The starting design is a nanobody that rests mainly on helices of its target, a tail assembly chaperone from Arequatrovirus. All structures and binding changes here are a computer's predictions, not observations.

Target sequence: MASYSLDDIRAAADAKYSSTDITVDEKTTARLLNPLRLSKEKREELQGIQDRMDSEGVDQEALLAEAIMIVVDHPVKGKALLKAVAGDLAVLAQIFNTYIEGAQVGEASASAA

Starting nanobody: QVQLVESGGGLVQAGGSLRLSCAASESISSFNLMGWFRQAPGPEREFVATIGTFLGFRYYRNSVKGRFTISRDNAKNTVYLQMNNMKPEDTAVYYCAAAGSATFPDSDDYDYWGQGTQVTVSS

Predicted starting complex, target first:
Amino acid sequence: MASYSLDDIRAAADAKYSSTDITVDEKTTARLLNPLRLSKEKREELQGIQDRMDSEGVDQEALLAEAIMIVVDHPVKGKALLKAVAGDLAVLAQIFNTYIEGAQVGEASASAA
Amino acid sequence: QVQLVESGGGLVQAGGSLRLSCAASESISSFNLMGWFRQAPGPEREFVATIGTFLGFRYYRNSVKGRFTISRDNAKNTVYLQMNNMKPEDTAVYYCAAAGSATFPDSDDYDYWGQGTQVTVSS
């Protein structure tokens, strides 16, 4: 029987539910936190974005930018990422596809039948 | 196993509208992307529209932007394609597709496909 400390369990969770790191430039990496590592408040804020995204006539670029600011580890780094992306919807969408794919890999292996 | 079932295809006059539905056998939140492709006579399926199932962002082929709208109803596990101001060049078999890890214009990355529904636009 293996014995694990709480710190060992935290380290395993950190490795499994890792962030998505996006290098903006030599000195700036924006870290997008795995959804399971977000606070309950932040997860509720994301749900609000989902609901607003379903409305007609929405500014999708602005909503995706808000979502990045919800999940990023530091607001300054999120703003640097958004400035570099410059409102390009395809790039914003690809950032989120990459982010969600990384999160689903950690979750999907636990739900296999 | 995942099943996708399209409905709503048919014949429409140029300038008219149709609404396609795609019912999934599982929650649509279990996929990363769902979308529509189409195939006219010829070898290749052409990207039409996609919706991200997490945040609900939508992306369109340029030739349909402003005329077609993709949407979802999570309670019904259904994705829709509203096609307005249709043109003869929209005539094709329309396929619903779903992916866990696709980039949205590339059909090779979609894992699950419906049987297709015929849409014909007459002059």
């Amino acid at each position: 029987m293996a014995s694990y400390s709480l710190d060992d369990i935290r380290a395993a969770a950190d490795a499994k539910y890792s962030s998505t790191d996006i290098t903006v430039d030599e000195k700036t990496t924006a870290r997008l936190l795995n959804p399971l590592r977000l606070s309950k408040e932040k997860r509720e804020e994301l749900q609000g974005i989902q609901d607003r995204m379903d409305s007609e006539g929405v500014d999708q670029e602005a909503l995706l930018a808000e979502a990045i600011m919800i999940v990023v580890d530091h607001p300054v780094k999120g703003k640097a990422l958004l400035k570099a992306v410059a409102g390009d919807l395809a790039v914003l969408a690809q950032i989120f596809n990459t982010y969600i794919e990384g999160a689903q890999v950690g979750e999907a292996s636990a739900s296999a039948a | 196993q995942v099943q996708l079932v399209e409905s709503g295809g048919g014949l429409v006059q140029a300038g008219g509208s149709l609404r396609l539905s795609c019912a999934a056998s599982e929650s649509i939140s279990s996929f990363n992307l769902m979308g529509w492709f189409r195939q006219a006579p010829g070898p290749e399926r052409e990207f039409v529209a996609t919706i991200g199932t997490f945040l609900g962002f939508r992306y369109y082929r340029n030739s349909v932007k402003g005329r077609f709208t993709i949407s979802r109803d999570n309670a019904k596990n259904t994705v829709y394609l509203q096609m307005n101001n249709m043109k003869p060049e929209d005539t094709a078999v329309y396929y619903c597709a779903a992916a866990g890890s696709a980039t949205f214009p590339d059909s090779d990355d979609y894992d699950y496909w419906g049987q297709g529904t015929q849409v014909t636009v007459s002059s």

Numbering is sequential along each chain, with no antibody scheme. The binder's CDR2 loop supplies most of the contact: Phe54, Leu55 and Phe57 cover a hydrophobic surface that includes target Leu46, Met53, Leu64 and Phe96. Binder Arg58 hydrogen-bonds to the backbone of target Met53, framework Arg72 forms a salt bridge with target Asp54, and CDR3's Phe104 touches target Ala93. Every swap is made in the binder, starting from the baseline, the best design so far.

## Variant 1

Do Ser30→Gly, Phe57→Asn and Ser101→Asp together help or harm binding?

Prediction: They harm it.

No reliable pose emerges. Both serines only grazed the target, whereas Phe57 lay against target Met53, Leu64 and Ala93. Losing that ring is a plausible cause, but the swaps are not separated.

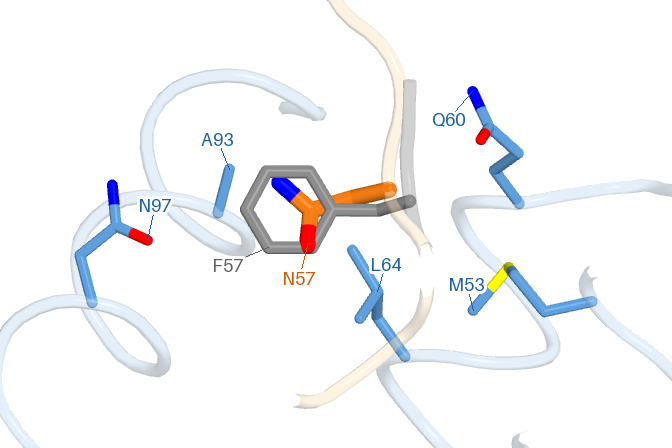
Phe57→Asn, overlaid on the baseline pose near target Met53, Leu64 and Ala93, with the old side chain gray, the new orange and target residues blue. Dashes in these pictures mark polar contacts in a single prediction; a bond that most other predictions lack is treated as absent in the text.

## Variant 2

Does Phe57→Tyr outperform the baseline?

Prediction: Yes, and it becomes the baseline.

The ring gives up target Met53 but keeps Leu64 and Ala93, and adds a hydrogen bond to Asn97. Binder Phe54 also gains target Phe96 and Tyr99. Tyrosine seems suited to this border between hydrophobic and polar surface.

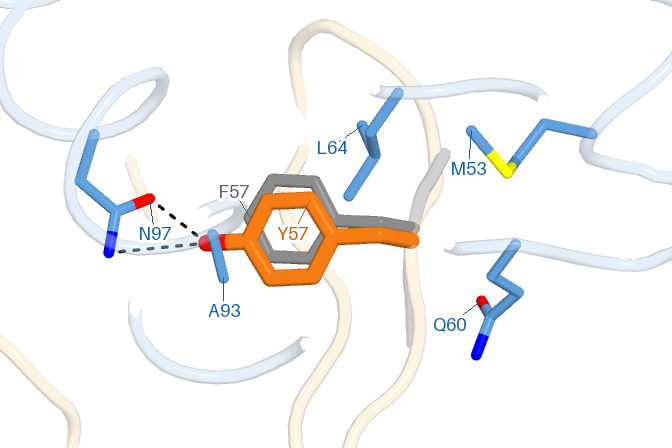
Phe57→Tyr beside target Leu64, Ala93 and Asn97.

## Variant 3

Where does Tyr57→Leu stand relative to the baseline?

Prediction: Far behind.

The complex has no dependable pose. Leucine is hydrophobic, but probably lacks the breadth and reach to span target Leu64, Ala93 and Asn97 as the ring does.

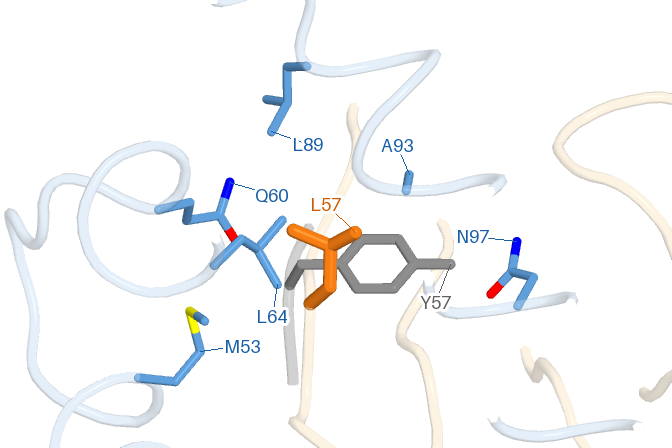
Tyr57→Leu among target Leu64, Ala93 and Asn97.

## Variant 4

Is it true that Ser30→Pro impairs recognition?

Prediction: True, recognition suffers.

This CDR1 serine had no lasting target contact. Proline brings a backbone hydrogen bond to target Gln104, but binder Phe54 loses target Phe96 and Tyr99. That hydrophobic loss may outweigh the new bond.

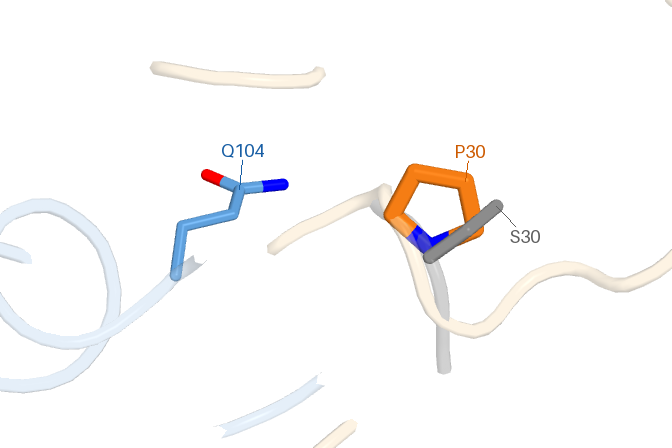
Ser30→Pro near target Gln104.

## Variant 5

Is Gly56→Trp a help or a hindrance to binding?

Prediction: A severe hindrance.

Gly56, in CDR2, skims target Met53 and Gln60, and with tryptophan the binder finds no convincing placement. There may be no room for a side chain, or the loop may need glycine's backbone freedom.

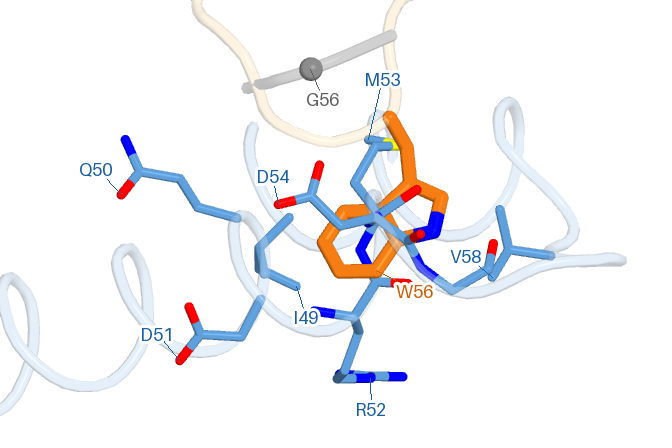
Gly56→Trp, overlaid on the baseline pose near target Gln50, Met53 and Asp54.

## Variant 6

Does Leu33→Phe beat the baseline?

Prediction: No, it underperforms.

In CDR1, leucine only brushed target Asn97, while phenylalanine presses against it. Binder Asn32 also gains a hydrogen bond to target Glu101. These added contacts leave the decline unexplained.

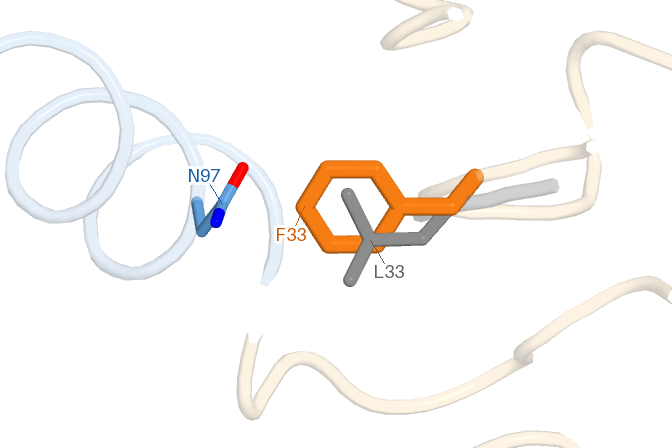
Leu33→Phe beside target Asn97.

## Variant 7

How does Phe54→Met compare with the baseline?

Prediction: It falls behind.

Methionine keeps target Leu46, Ile100 and the backbone hydrogen bond to Gln50, but loses Phe96 and Tyr99. A flexible chain apparently fills this aromatic corner less well than a ring.

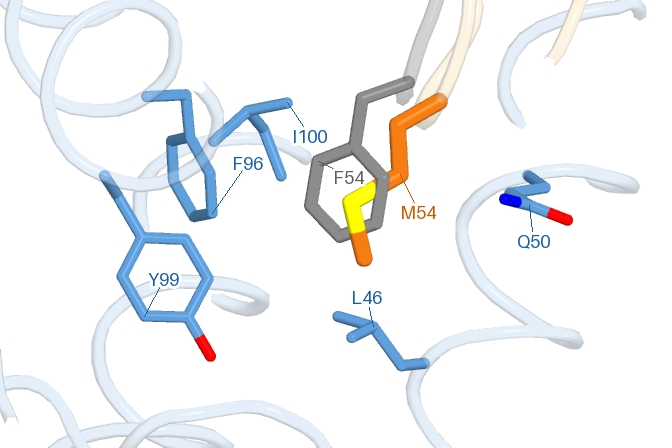
Phe54→Met among target Leu46, Phe96, Tyr99 and Ile100.

## Variant 8

Would Ser29→Asn, Gly56→Thr and Ala102→Val together impair recognition?

Prediction: Yes, severely.

No trustworthy pose remains. Ser29 was marginal, but CDR3's Ala102 sat against target Asn97 and bonded through its backbone to Gln94. Branched side chains could crowd binder position 56 or 102, though no single swap can be blamed.

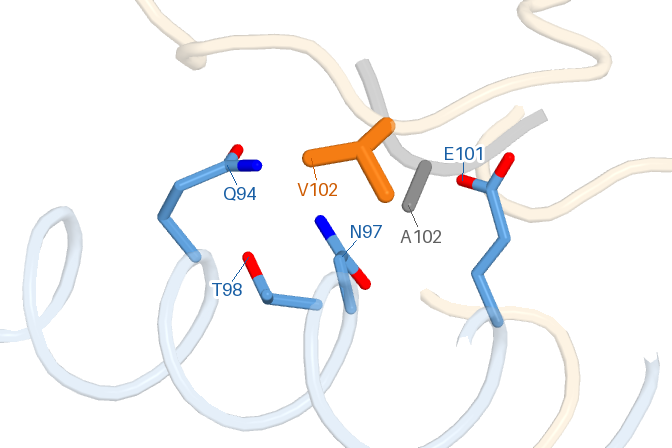
Ala102→Val near target Gln94, Asn97 and Thr98.

## Variant 9

Does Phe104→His help or harm binding?

Prediction: Neither, really, so the baseline stays.

Histidine leaves target Ala93 and only grazes Gln94. Meanwhile binder Tyr59 meets target Ala90, and binder Thr103 forms a backbone hydrogen bond to target Asn97, perhaps compensating.

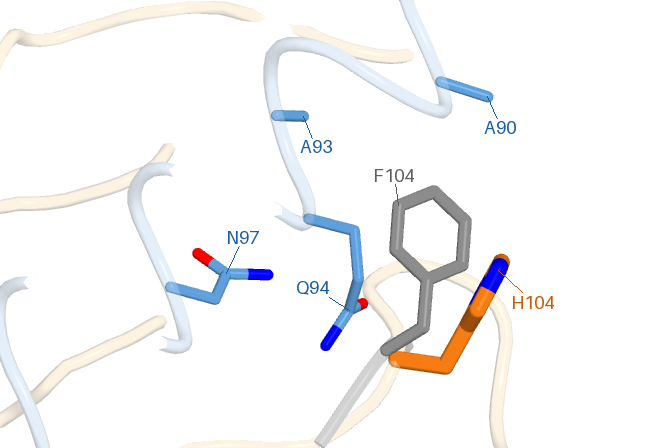
Phe104→His near target Ala93 and Gln94.

## Variant 10

Does Leu55→Tyr bind better than the baseline?

Prediction: No, much worse.

Leucine nestles against target Leu64 and Phe96, but tyrosine yields no credible pose. Its long ring and polar tip probably fit poorly into this hydrophobic site.

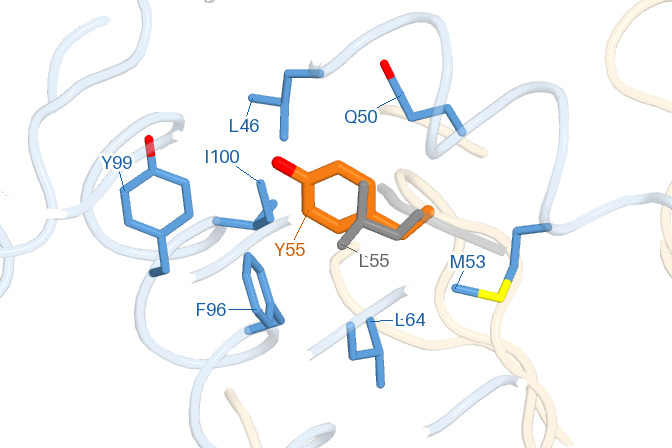
Leu55→Tyr among target Met53, Leu64 and Phe96.

## Variant 11

Where does Phe104→Tyr place against the baseline?

Prediction: Behind it.

The ring trades target Ala93 for Gln94. Histidine also left Ala93 without a penalty, so that loss alone cannot explain the result.

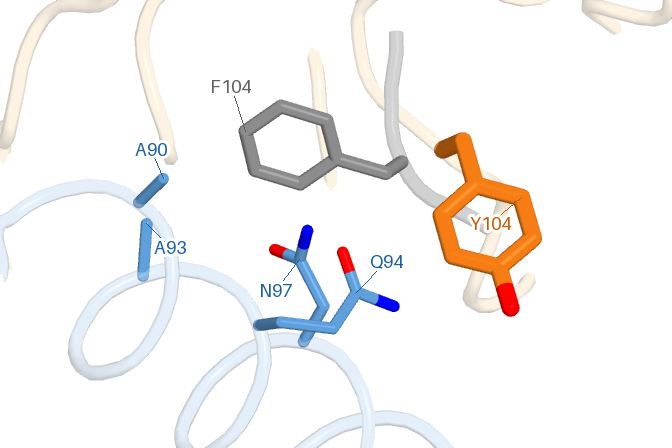
Phe104→Tyr near target Ala93 and Gln94.

## Variant 12

Asn32→Val would impair recognition: true or false?

Prediction: False. Recognition improves, and this becomes the baseline.

The CDR1 asparagine hovered at the target's surface, whereas valine settles against target Asn97, Ile100 and Glu101. Binder Leu33 and Thr103 also engage target Asn97. A compact nonpolar group likely suits Ile100 and the carbon portions of its polar neighbors.

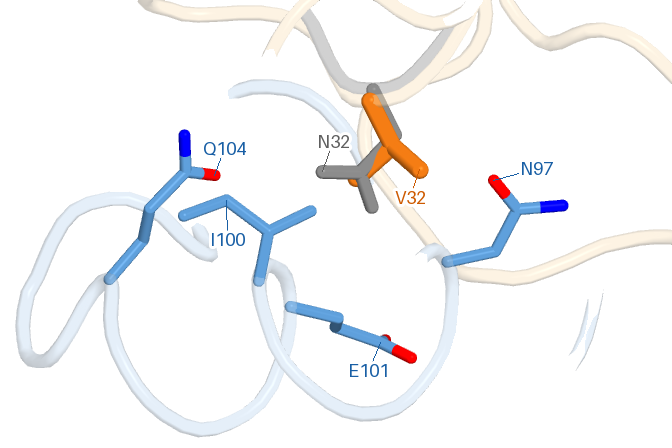
Asn32→Val beside target Asn97, Ile100 and Glu101.

## Variant 13

Is Leu55→Gly good or bad for binding?

Prediction: Very bad.

Glycine removes the side chain touching target Leu64 and Phe96, and the pose becomes uncertain. It probably leaves a hydrophobic hollow unfilled and may loosen the loop.

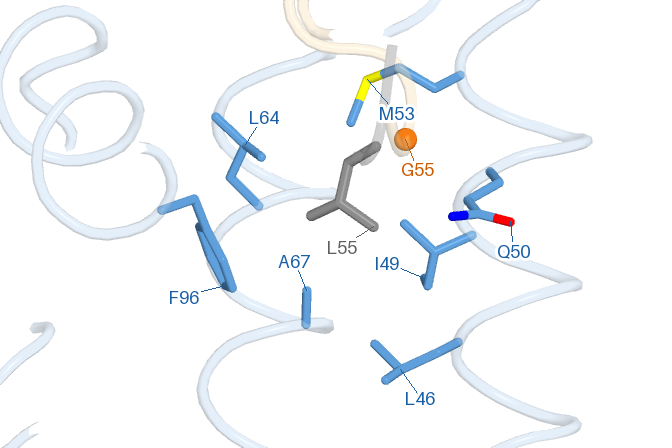
Leu55→Gly, overlaid on the baseline pose near target Leu64 and Phe96.

## Variant 14

Does Tyr57→Trp outdo the baseline?

Prediction: Yes, and it is carried forward.

Tryptophan loses target Met53 and the hydrogen bond to Asn97, but lies across Leu64, Ala93 and Asn97 itself. Broad aromatic coverage can apparently substitute for that bond.

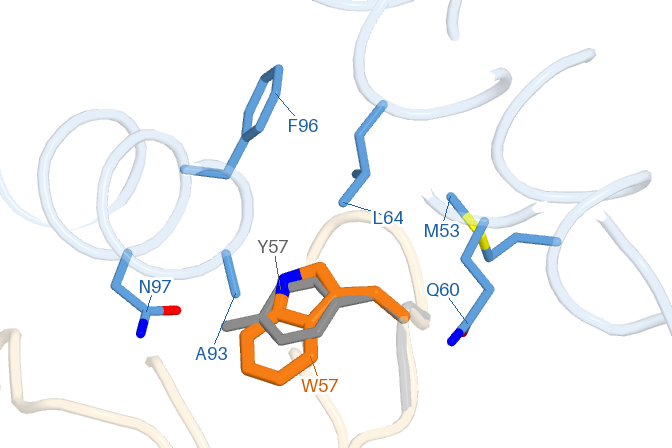
Tyr57→Trp beside target Leu64, Ala93 and Asn97.

## Variant 15

Where do Leu33→Gly, Trp57→Phe and Phe104→Ile together leave the design?

Prediction: Far behind the baseline.

No pose is well supported. All these swaps shrink side chains that touched the target: Leu33 at Asn97, Trp57 across Leu64, Ala93 and Asn97, and Phe104 at Gln94. Their individual costs are unknown.

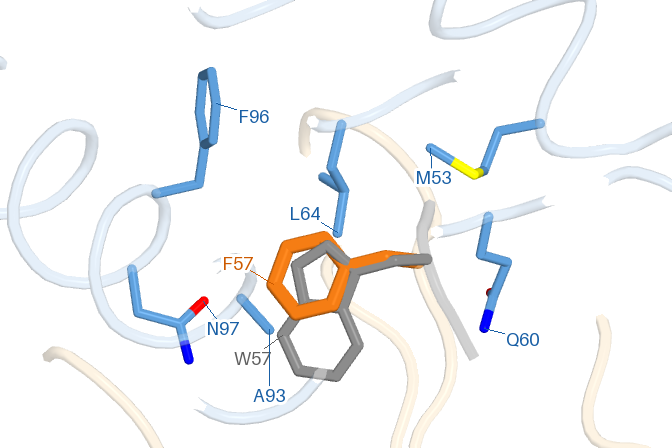
Trp57→Phe among target Leu64, Ala93 and Asn97.

## Variant 16

Is it true that Leu55→Ile weakens recognition?

Prediction: True, by a large margin.

Isoleucine keeps target Leu64 and Phe96 and exchanges Gln50 for Ile49, too modest a change to explain the drop. Branching next to the backbone may be awkward among these particular binder neighbors.

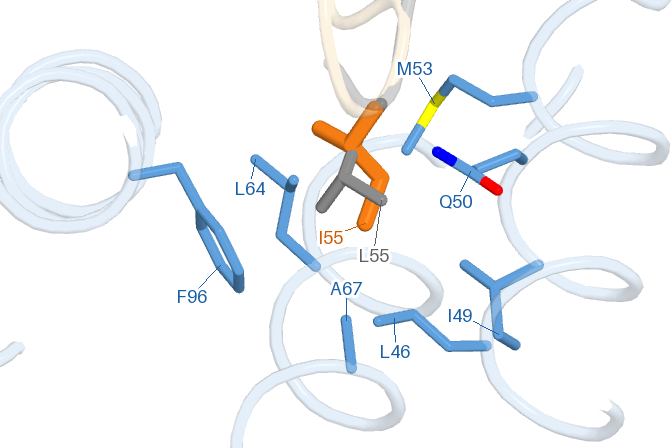
Leu55→Ile among target Ile49, Gln50, Leu64 and Phe96.

## Variant 17

Does Ser30→Gln aid or hurt binding?

Prediction: It hurts.

Serine and glutamine both make only glancing contact with target Gln104. The longer side chain adds nothing visible, and the contacts offer no reason for the loss.

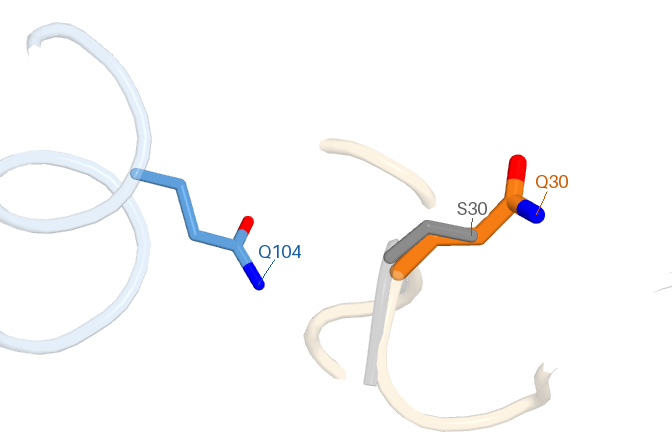
Ser30→Gln near target Gln104.

## Variant 18

Do Leu33→His, Leu55→Ile and Trp57→Tyr together outperform the baseline?

Prediction: Yes, and all three are kept.

His33 holds leucine's contact with target Asn97. Ile55 exchanges target Gln50 for Met53 while retaining Leu64 and Phe96. Tyr57 covers the same residues as tryptophan and restores the hydrogen bond to target Asn97, which binder Ala102 now also bonds through its backbone.

Isoleucine alone was predicted to be very costly, and tyrosine earlier trailed tryptophan. The swaps therefore may depend on one another, but histidine is never tried alone and none can take the credit.

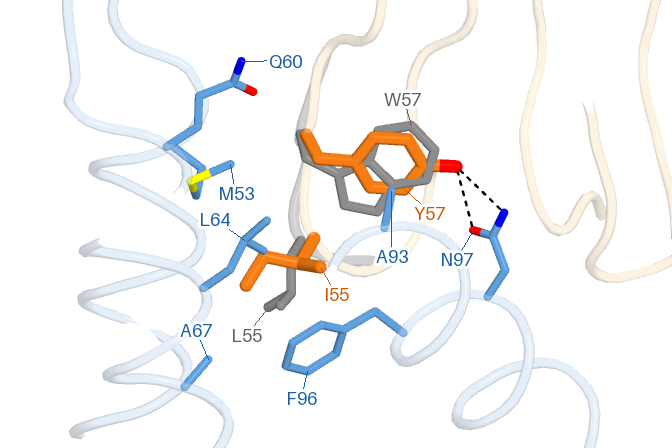
Leu55→Ile and Trp57→Tyr among target Met53, Leu64, Phe96 and Asn97.

## Variant 19

Where does Ser101→Arg stand against the baseline?

Prediction: Level with it, and the swap is not kept.

Like serine, this CDR3 arginine only skims target Glu101, forming no salt bridge despite their opposite charges. Nearby, the backbone hydrogen bond to target Asn97 passes from binder Ala102 to Thr103.

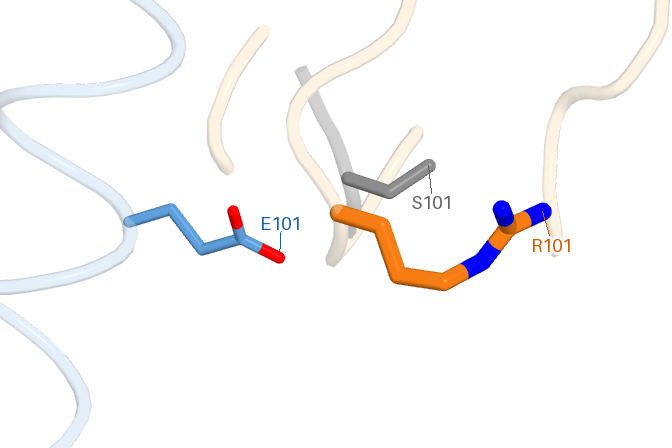
Ser101→Arg near target Glu101.

## What this target wants

The best design is variant 18, which carries Asn32→Val, Leu33→His, Leu55→Ile and Phe57→Tyr. It has a confidently modelled interface and is predicted to bind far better than the start.

Final nanobody: QVQLVESGGGLVQAGGSLRLSCAASESISSFVHMGWFRQAPGPEREFVATIGTFIGYRYYRNSVKGRFTISRDNAKNTVYLQMNNMKPEDTAVYYCAAAGSATFPDSDDYDYWGQGTQVTVSS

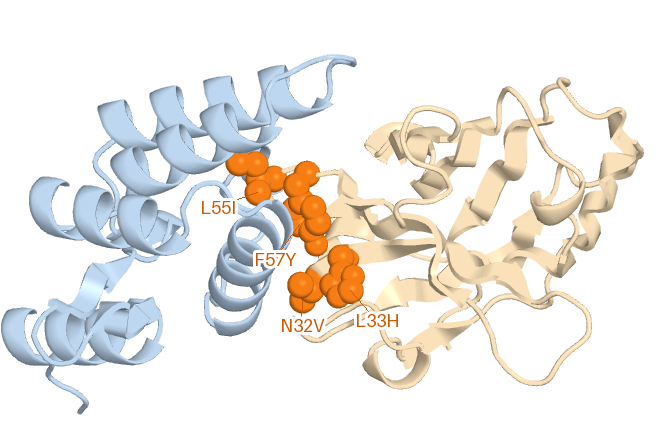
The final complex, with the target pale blue, the binder pale orange and the side chains changed from the start as orange spheres.

The predictions favor a CDR2 that fills the target's hydrophobic surface. Binder position 54 prefers phenylalanine to methionine against target Leu46, Phe96, Tyr99 and Ile100. Position 55 needs a medium aliphatic side chain against target Leu64 and Phe96: leucine, or isoleucine when accompanied by His33 and Tyr57. Position 57 favors tyrosine or tryptophan, reaching from target Leu64 and Ala93 to Asn97.

Around this core, the predictions favor compact, nonpolar Val32 beside target Ile100. Binder His33, Ala102 and Phe104 meet the target around Gln94 and Asn97. Binder Arg58 and Arg72 provide polar links near target Met53 and Asp54, though neither is ever varied.

The predictions argue against bulk at binder position 56, glycine or tyrosine at 55, and leucine at 57. They also disfavor proline or glutamine at 30, phenylalanine at 33 and tyrosine at 104. Extra contacts do not guarantee better predicted binding, and a swap's value can depend on its neighbors.